Designing a minibinder against a uracil-DNA glycosylase-like protein

The surface this binder covers has two neighbouring parts: a stretch of loops with an exposed tryptophan and two arginines, and a helical patch offering a tyrosine and a lysine. They belong to a uracil-DNA glycosylase-like domain-containing protein from the PVC group of bacteria. All structures and outcomes here come from computer prediction, and real binding may differ.

Target sequence: MNPYLKDLAPYRGSEPLSHELLILNESFYIEDRDCEIGANEWYSKGVTLLDDYERQYVNYADIFRNNKLPDGRWKNQGCAIYRTLESVLRDAGFSDIHNMLDHCTLANCFLRPALNGNSLILEEIDIGVAKENLIEITTELNPKLIICASSKAYYSVVQHVELACPIVHTAHPACAWWNRDGGRYGRAKFVQAVKGYLSNREIESVREAPVEIK

Starting binder, 72 residues: QFDLDDLDDEQMDLLEFMQEEYEDYRRENGDPSGASIEEFFREFFSEYSPFIDPETIRVVMEIYKEYLEEEQ

Predicted starting complex, target first:
Amino acid sequence: MNPYLKDLAPYRGSEPLSHELLILNESFYIEDRDCEIGANEWYSKGVTLLDDYERQYVNYADIFRNNKLPDGRWKNQGCAIYRTLESVLRDAGFSDIHNMLDHCTLANCFLRPALNGNSLILEEIDIGVAKENLIEITTELNPKLIICASSKAYYSVVQHVELACPIVHTAHPACAWWNRDGGRYGRAKFVQAVKGYLSNREIESVREAPVEIK
Amino acid sequence: QFDLDDLDDEQMDLLEFMQEEYEDYRRENGDPSGASIEEFFREFFSEYSPFIDPETIRVVMEIYKEYLEEEQ
């Protein structure tokens, strides 16, 4: 059992079938940190390298509790991805609830946090740990759809792990062409993937197919 | 004349990735006027040629270079 996986667990949404839709992001982000976090040091020491302020950024429950306001807004700029994901899930047809992310499971591909708004610069150990993490998560969840919203994760990890379910790769919401019309472009591609999942889920419920562990 | 709709899906996916990585590169290096697209391309190729077909990288790098020149 890897102790750093315990601290960096996926967010399993509270809705009944949330394990079926896995949204895979790149990494957590820590703001206001002056020194780098080396990969070897991180995988040996984990969250013990972080102070109490920094630790809130590597835990989904803390992020949501501290940054999602009672009126449904998100508190700061570091939450733009979560606002976008909620919007996409709503557009795809999920029931409107206070936190739309409770309809799915969220995980990061890379367990080492990125710093100060800059994306993670990968080291070989980051990729190796990410492959093990992805296999462990997908084995536990047995998802029906994975949406990978990080090209870095997609090219370096996801394409090199054999997975039992469909994988959809999308650009990051900040991509210049995210909102361009057409099913190949970010937002539309994401919405269509989730719509496809929801359609299949409805068909299966009508047929009363048994739930099996595969 | 360059048209994004002429790219196949693999090329478009990689172009989107290069655009994201270039924006991070510019942000990390401060003032964009100090950043070199040629230095970025060398680093991108070095980092991702183990994972992505090198010829595909080269083709898309030329596409992105042309796109950036058109944005001028």
């Amino acid at each position: 059992m890897n102790p750093y996986l315990k601290d960096l667990a996926p967010y399993r949404g509270s809705e009944p079938l949330s394990h079926e839709l896995l949204i895979l992001n790149e990494s957590f982000y820590i703001e206001d940190r002056d020194c780098e976090i080396g990969a070897n040091e991180w995988y040996s020491k984990g969250v013990t390298l972080l102070d109490d302020y920094e630790r809130q950024y590597v835990n989904y429950a803390d992020i949501f509790r501290n940054n999602k306001l009672p009126d449904g807004r998100w508190k700061n700029q570091g939450c733009a991805i979560y606002r976008t994901l909620e919007s996409v899930l709503r557009d795809a047809g999920f029931s409107d609830i206070h936190n739309m992310l409770d309809h799915c499971t969220l995980a990061n591909c890379f367990l080492r946090p990125a710093l100060n708004g800059n994306s993670l610069i990968l080291e070989e150990i980051d990729i190796g740990v990410a492959k093990e993490n992805l296999i462990e998560i997908t084995t536990e969840l047995n998802p029906k759809l994975i949406i990978c919203a990080s090209s870095k994760a997609y090219y370096s990890v996801v394409q090199h792990v054999e997975l039992a379910c469909p994988i959809v790769h999308t650009a990051h919401p900040a991509c210049a062409w995210w909102n361009r019309d057409g099913g190949r472009y970010g937002r539309a591609k994401f919405v269509q993937a989730v719509k496809g999942y929801l359609s299949n889920r409805e068909i299966e419920s009508v047929r009363e197919a048994p739930v099996e562990i595969k | 004349q360059f048209d994004l709709d002429d790219l196949d899906d693999e090329q478009m996916d990689l172009l989107e990735f290069m655009q994201e990585e270039y924006e991070d590169y510019r942000r990390e290096n401060g003032d964009p006027s100090g950043a070199s697209i040629e230095e970025f391309f060398r680093e991108f190729f070095s980092e991702y040629s183990p994972f992505i077909d090198p010829e595909t990288i080269r083709v898309v790098m030329e596409i992105y270079k042309e796109y950036l020149e058109e944005e001028q």

The binder's first helix spans both parts. Its N-terminal loop lies against target W177, R184 and Y185, its second helix reaches target I127 and S156, and its third touches W177. Every mutation is in the binder and is judged against the current lead, initially the starting design.

Trial 1. Problem: What does E16→K + R27→S do to the first helix? Solution: The pair is predicted to diminish binding sharply. Binder E16 lies against target A171, C175 and W177, while R27 only grazes G117 and N118. The variant has no reliable placement on the target. Charge reversal at the more engaged position is a plausible cause, but the mutations are not tested separately.

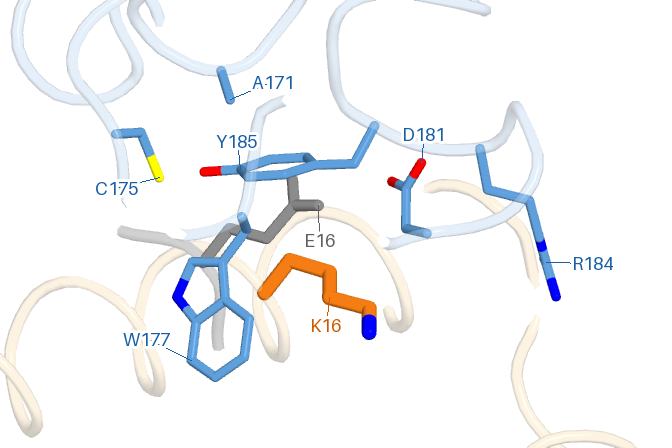
E16→K near target A171, C175 and W177, with old side chains gray, new ones orange and target residues blue in all close-ups. In every panel, a dashed line is a polar contact in that particular model; the text counts only contacts that most of the models share.

Trial 2. Problem: How does M12→L, near the start of that helix, fare? Solution: It comes out far ahead in the prediction and becomes the current lead. Methionine touches target W177, R184 and Y185, whereas leucine keeps only the last two. Nearby, binder D3 gains a salt bridge to target R180, and binder L4 settles against Y185 while losing a backbone hydrogen bond to R184. The shorter, less flexible leucine may help the N-terminal loop seat itself.

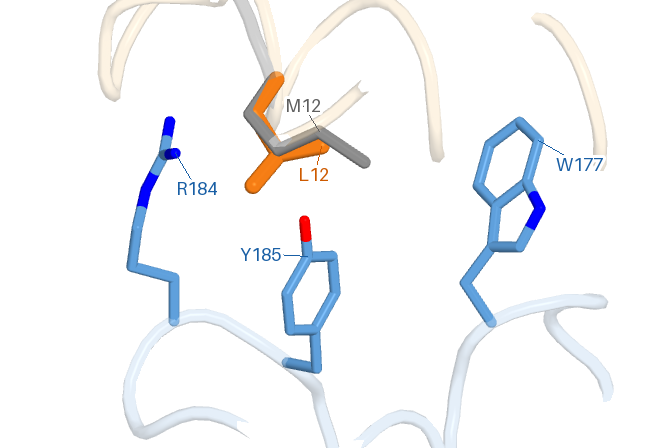
M12→L beside target W177, R184 and Y185.

Trial 3. Problem: What follows from shortening an acid with E20→D? Solution: The variant ranks far worse. In the first helix, glutamate hydrogen-bonds to the backbone of target H172 and rests against H172 and C175. Aspartate hardly reaches H172, and the salt bridge from binder D13 to target K189 also disappears. Since the charge is unchanged, reach seems to be what matters.

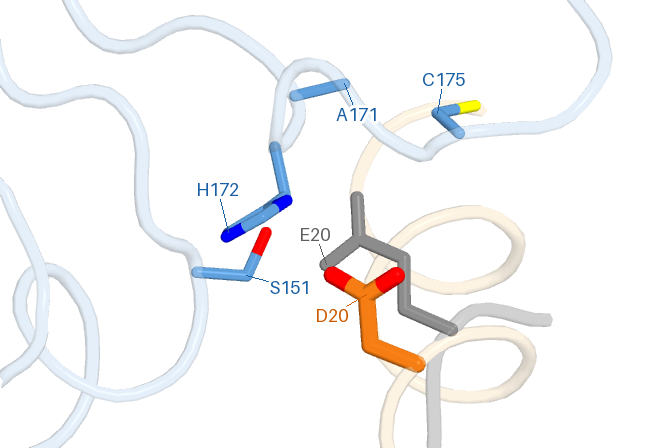
E20→D near target H172 and C175.

Trial 4. Problem: Suppose one aromatic ring is added and another removed, with L12→F + F17→N? Solution: This is expected to be a much weaker binder. F12 adds contact with target W177, but N17 only brushes K152, where phenylalanine covers S151, K152 and Y155. The binder's N-terminal contacts with target R180 are lost too. A small polar residue probably covers the helical patch poorly, though either mutation could be responsible.

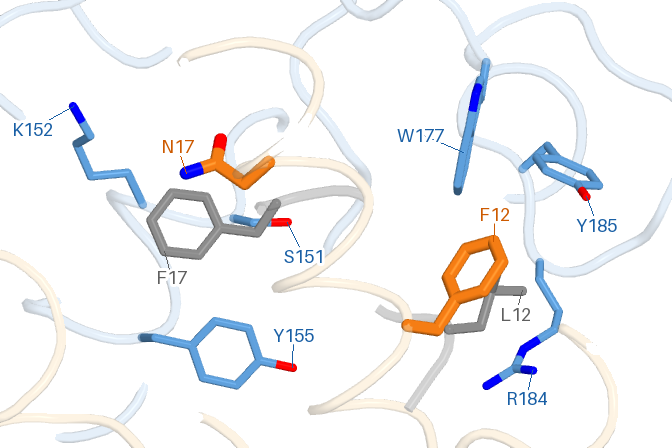
L12→F + F17→N with target S151, K152, Y155, W177, R184 and Y185.

Trial 5. Problem: What is the effect of F51→R in the second helix? Solution: The prediction puts it far behind. Phenylalanine nestles against target I127, S156 and H160, while arginine finds no lasting partner. Binder D13 also loses its hold on target H169 and K189. This suggests that the site wants a nonpolar ring, and that losing it disturbs the first helix as well.

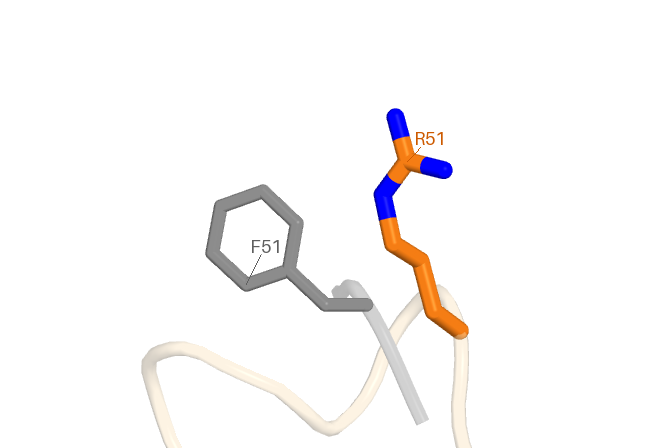
F51→R, with the earlier binder superimposed on the variant's pose.

Trial 6. Problem: What happens with Y48→N, in the same helix? Solution: Predicted binding is greatly diminished. Tyrosine makes only glancing contact with target K152, yet the variant cannot be placed with confidence. That contact alone does not explain the result. Perhaps a large ring supports the binder's own fold, which asparagine, a poor helix former, would not.

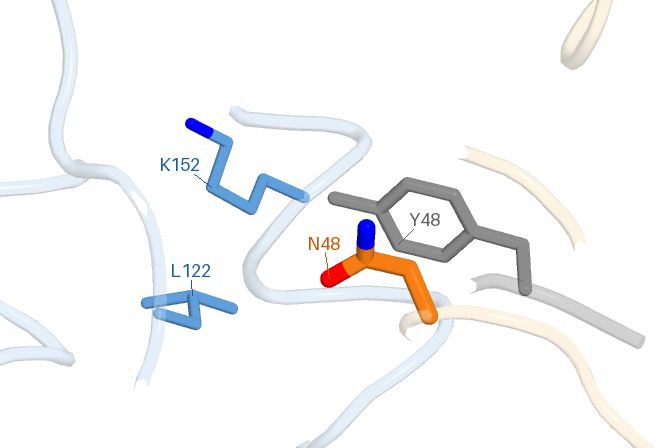
Y48→N near target L122 and K152, with the variant superimposed on the earlier pose.

Trial 7. Problem: How does a different ring behave, with F51→H? Solution: It ranks far worse than the current lead. Histidine retains none of phenylalanine's steady contacts with target I127, S156 and H160, and binder D13 again loses H169 and K189. Being aromatic seems insufficient when the ring is smaller and polar.

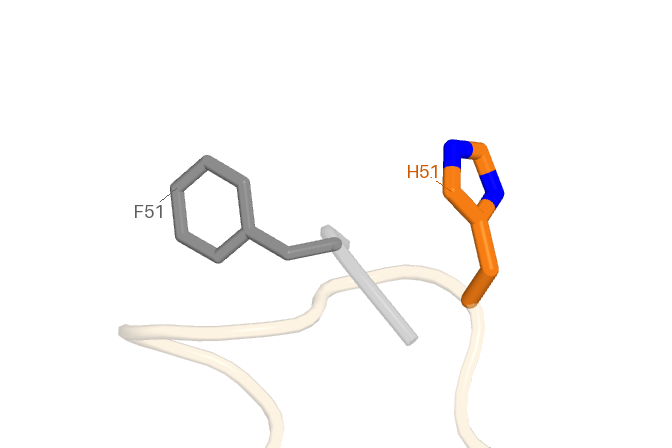
F51→H, with the earlier binder superimposed on the variant's pose.

Trial 8. Problem: What do two new acids, L4→E + Q19→D, bring? Solution: The ranking is about level, so the current lead stays. In the loop, position 4 trades packing against target W177, R180 and Y185 for a salt bridge to R180 and hydrogen bonds to R184 and Y185. In the first helix, D19 gives up glutamine's hydrogen bond to the target A176 backbone and forms one to W177. Binder D3 and D5 lose their bridges to R180, so gains and losses may cancel.

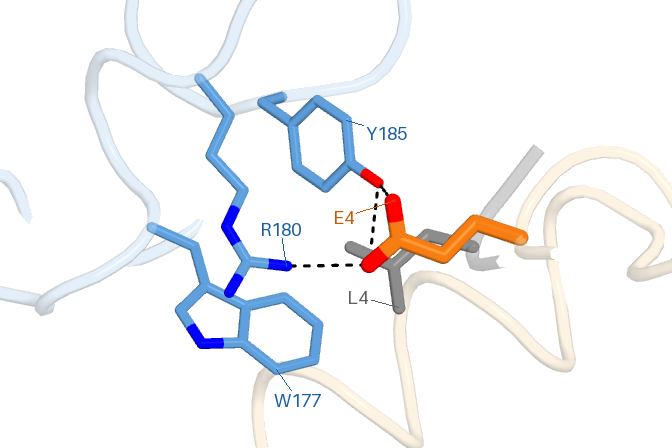
L4→E beside target W177, R180 and Y185.

Trial 9. Problem: Where does L12→V + E16→Y leave the design? Solution: It comes out far behind in the prediction. No dependable pose replaces the contacts of L12 with target R184 and Y185, or of E16 with A171, C175 and W177. Valine is less comfortable in a helix and tyrosine may be too bulky, but their effects cannot be separated.

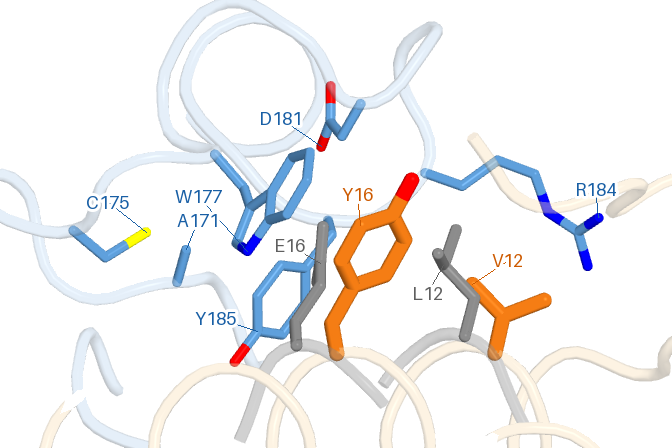
L12→V + E16→Y near target A171, C175, W177, R184 and Y185.

Trial 10. Problem: Does side-chain branching matter in L15→I? Solution: Predicted binding is essentially unchanged, and leucine is retained. Both isomers lie against target W177 from the first helix. Nonpolar contact with the tryptophan appears to count for more than exact shape.

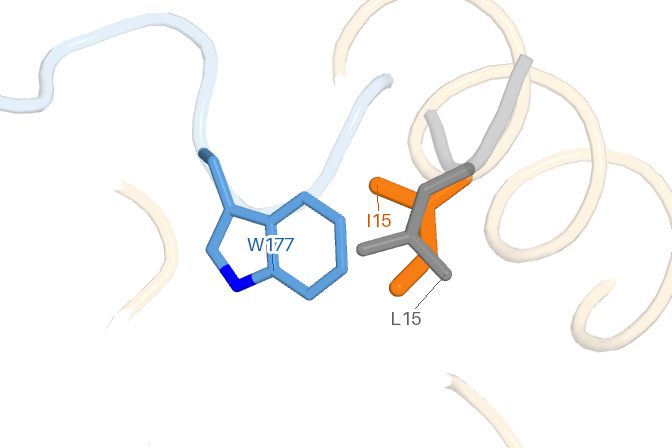
L15→I beside target W177.

Trial 11. Problem: What comes of E20→P + R27→K? Solution: The variant is expected to be a far weaker binder. K27 keeps arginine's hydrogen bond to the target G117 backbone and adds one to N118. P20, however, abandons H172 and C175 and only skims S119. Proline lacks glutamate's reach and can distort a helix, making it the likelier cause, though it is not tested alone.

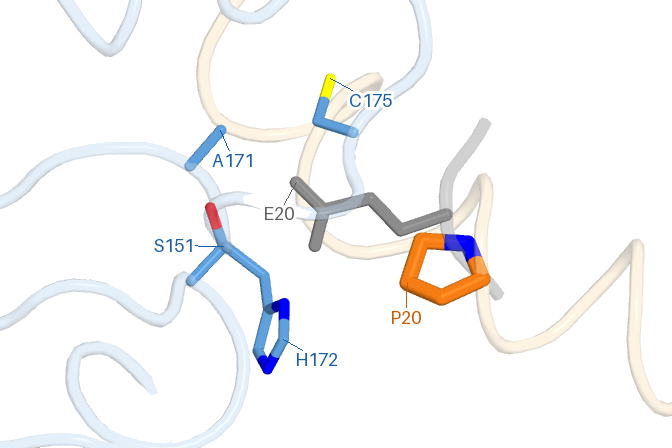
E20→P near target H172 and C175.

Trial 12. Problem: What if an amide gives way to a nonpolar chain, with Q19→M? Solution: The design ranks much worse. Methionine still touches target W177 but loses both the packing and the backbone hydrogen bond at A176. The N-terminal loop also loses contacts with target R180. Since D19 is tolerated in trial 8, albeit alongside another mutation, this position may need a hydrogen bond to either A176 or W177.

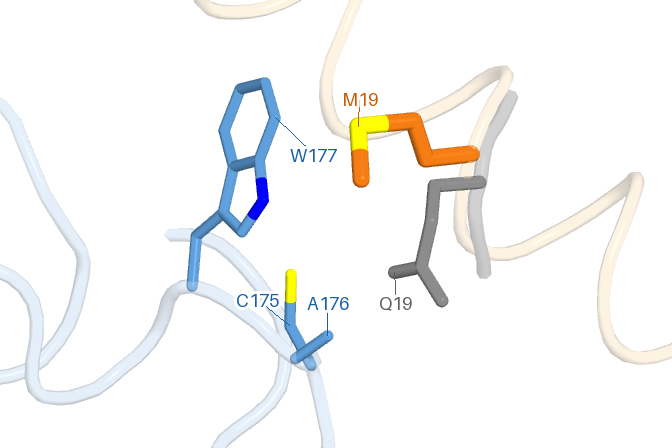
Q19→M beside target A176 and W177.

Trial 13. Problem: How does a larger ring do, with F51→W? Solution: It is predicted to diminish binding, though less severely than arginine or histidine. Tryptophan touches the same target residues as phenylalanine, I127, S156 and H160, so the contacts do not explain the drop. Its extra bulk may fit less comfortably.

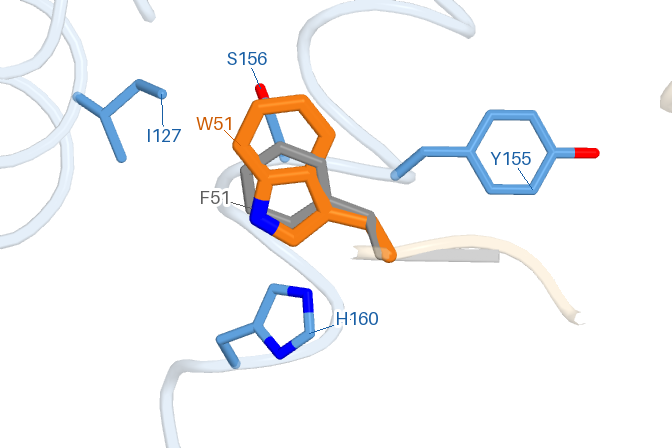
F51→W among target I127, Y155, S156 and H160.

Trial 14. Problem: What results from E16→D + Y67→E, in the first and third helices? Solution: The ranking is far worse, and the variant's position on the target is uncertain. Both original residues lean on target W177, and E16 also touches A171 and C175. Shortening one and replacing the other's ring with a charge may leave the tryptophan poorly covered, with neither mutation singled out.

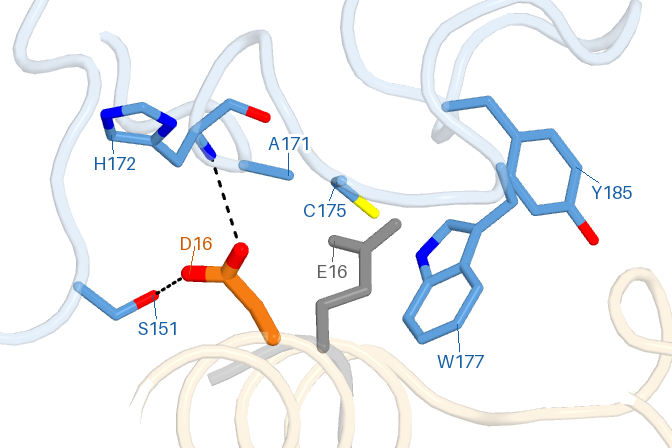
E16→D near target A171, C175 and W177.

Trial 15. Problem: What about exchanging two leucines, with L7→Q + L14→F? Solution: A much weaker binder is expected, and no trustworthy pose emerges. In the current lead, loop residue L7 makes a backbone hydrogen bond with target R184, while L14 in the first helix makes one with Y155 and rests against it. Such bonds need no particular side chain, so altered packing, possibly within the binder, may be the cause.

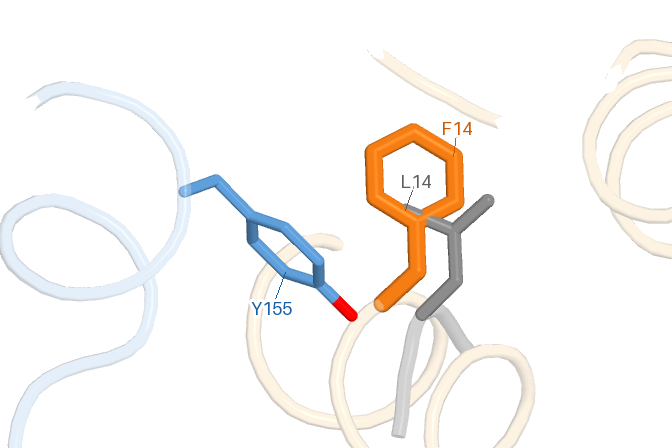
L14→F beside target Y155, with the variant superimposed on the earlier pose.

Trial 16. Problem: What changes with F17→L? Solution: It comes out roughly even in the prediction, and phenylalanine stays. Leucine keeps target S151 and K152 but lets go of Y155, which binder E10 and D13 now contact. D13 loses its salt bridge to target K189. A sizeable nonpolar side chain seems sufficient here.

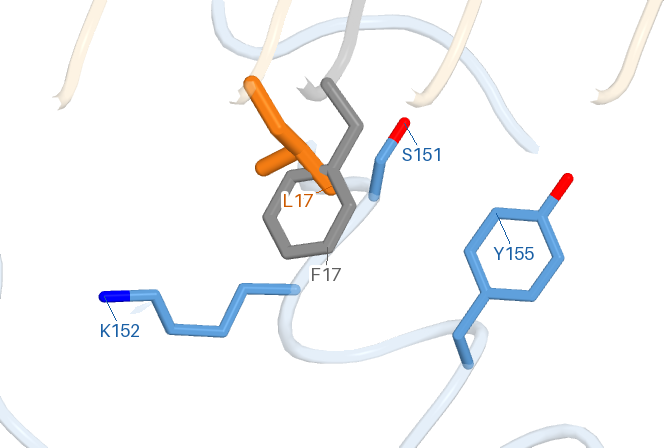
F17→L beside target S151, K152 and Y155.

Trial 17. Problem: How does the second helix respond to Y48→W + P50→R? Solution: The pair is predicted to boost binding and becomes the current lead. Where tyrosine only grazes target K152, tryptophan lies against K152, Y155 and S156. Proline has no stable target contact, whereas R50 forms a salt bridge with E124. Broader packing and charge pairing could both contribute, and neither is tested alone.

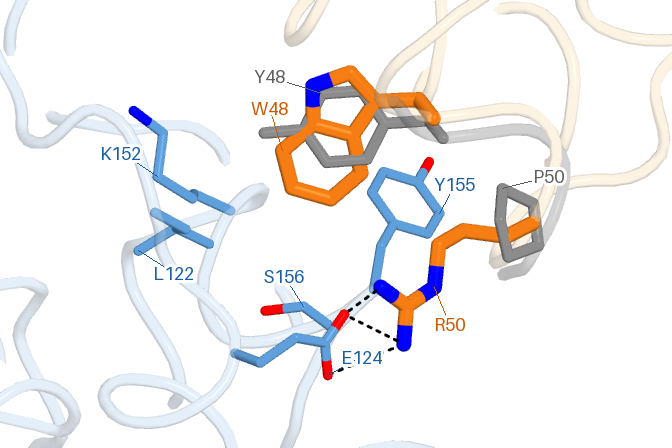
Y48→W + P50→R with target E124, K152, Y155 and S156.

The best design overall carries M12→L + Y48→W + P50→R. It ranks far better than the start, and its predicted interface is confident.

Final sequence: QFDLDDLDDEQLDLLEFMQEEYEDYRRENGDPSGASIEEFFREFFSEWSRFIDPETIRVVMEIYKEYLEEEQ

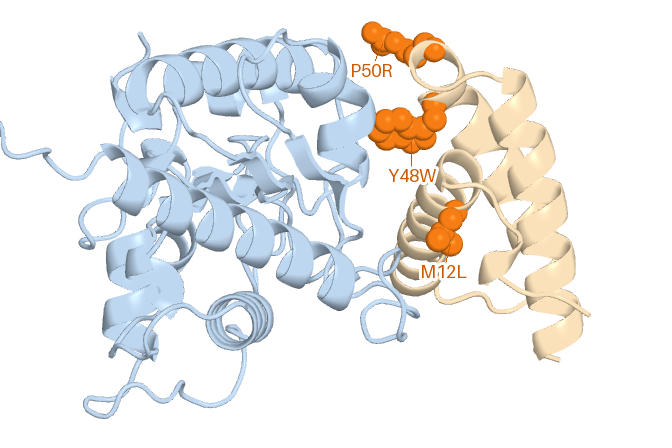
The final complex, with the target pale blue, the binder pale orange and side chains that differ from the start as orange spheres.

What does this target want from a binder? At the target's loops, the predictions favor leucine at binder position 12 against R184 and Y185, leucine or isoleucine at 15 against W177, a hydrogen-bonding side chain at 19, and glutamate at 20 to reach H172. They also favor retaining L7, L14, E16 and Y67, although these are changed only in paired mutations. Binder D9, D13 and E21 supply salt bridges to target R184, K189 and K152.

At the helical patch, the predictions favor phenylalanine or leucine at binder position 17, phenylalanine at 51, and tryptophan at 48 together with arginine at 50 facing target E124. They argue against shortening the acid at 20 or putting proline there, against methionine at 19 and asparagine at 48, and against a charged, polar or larger side chain at 51.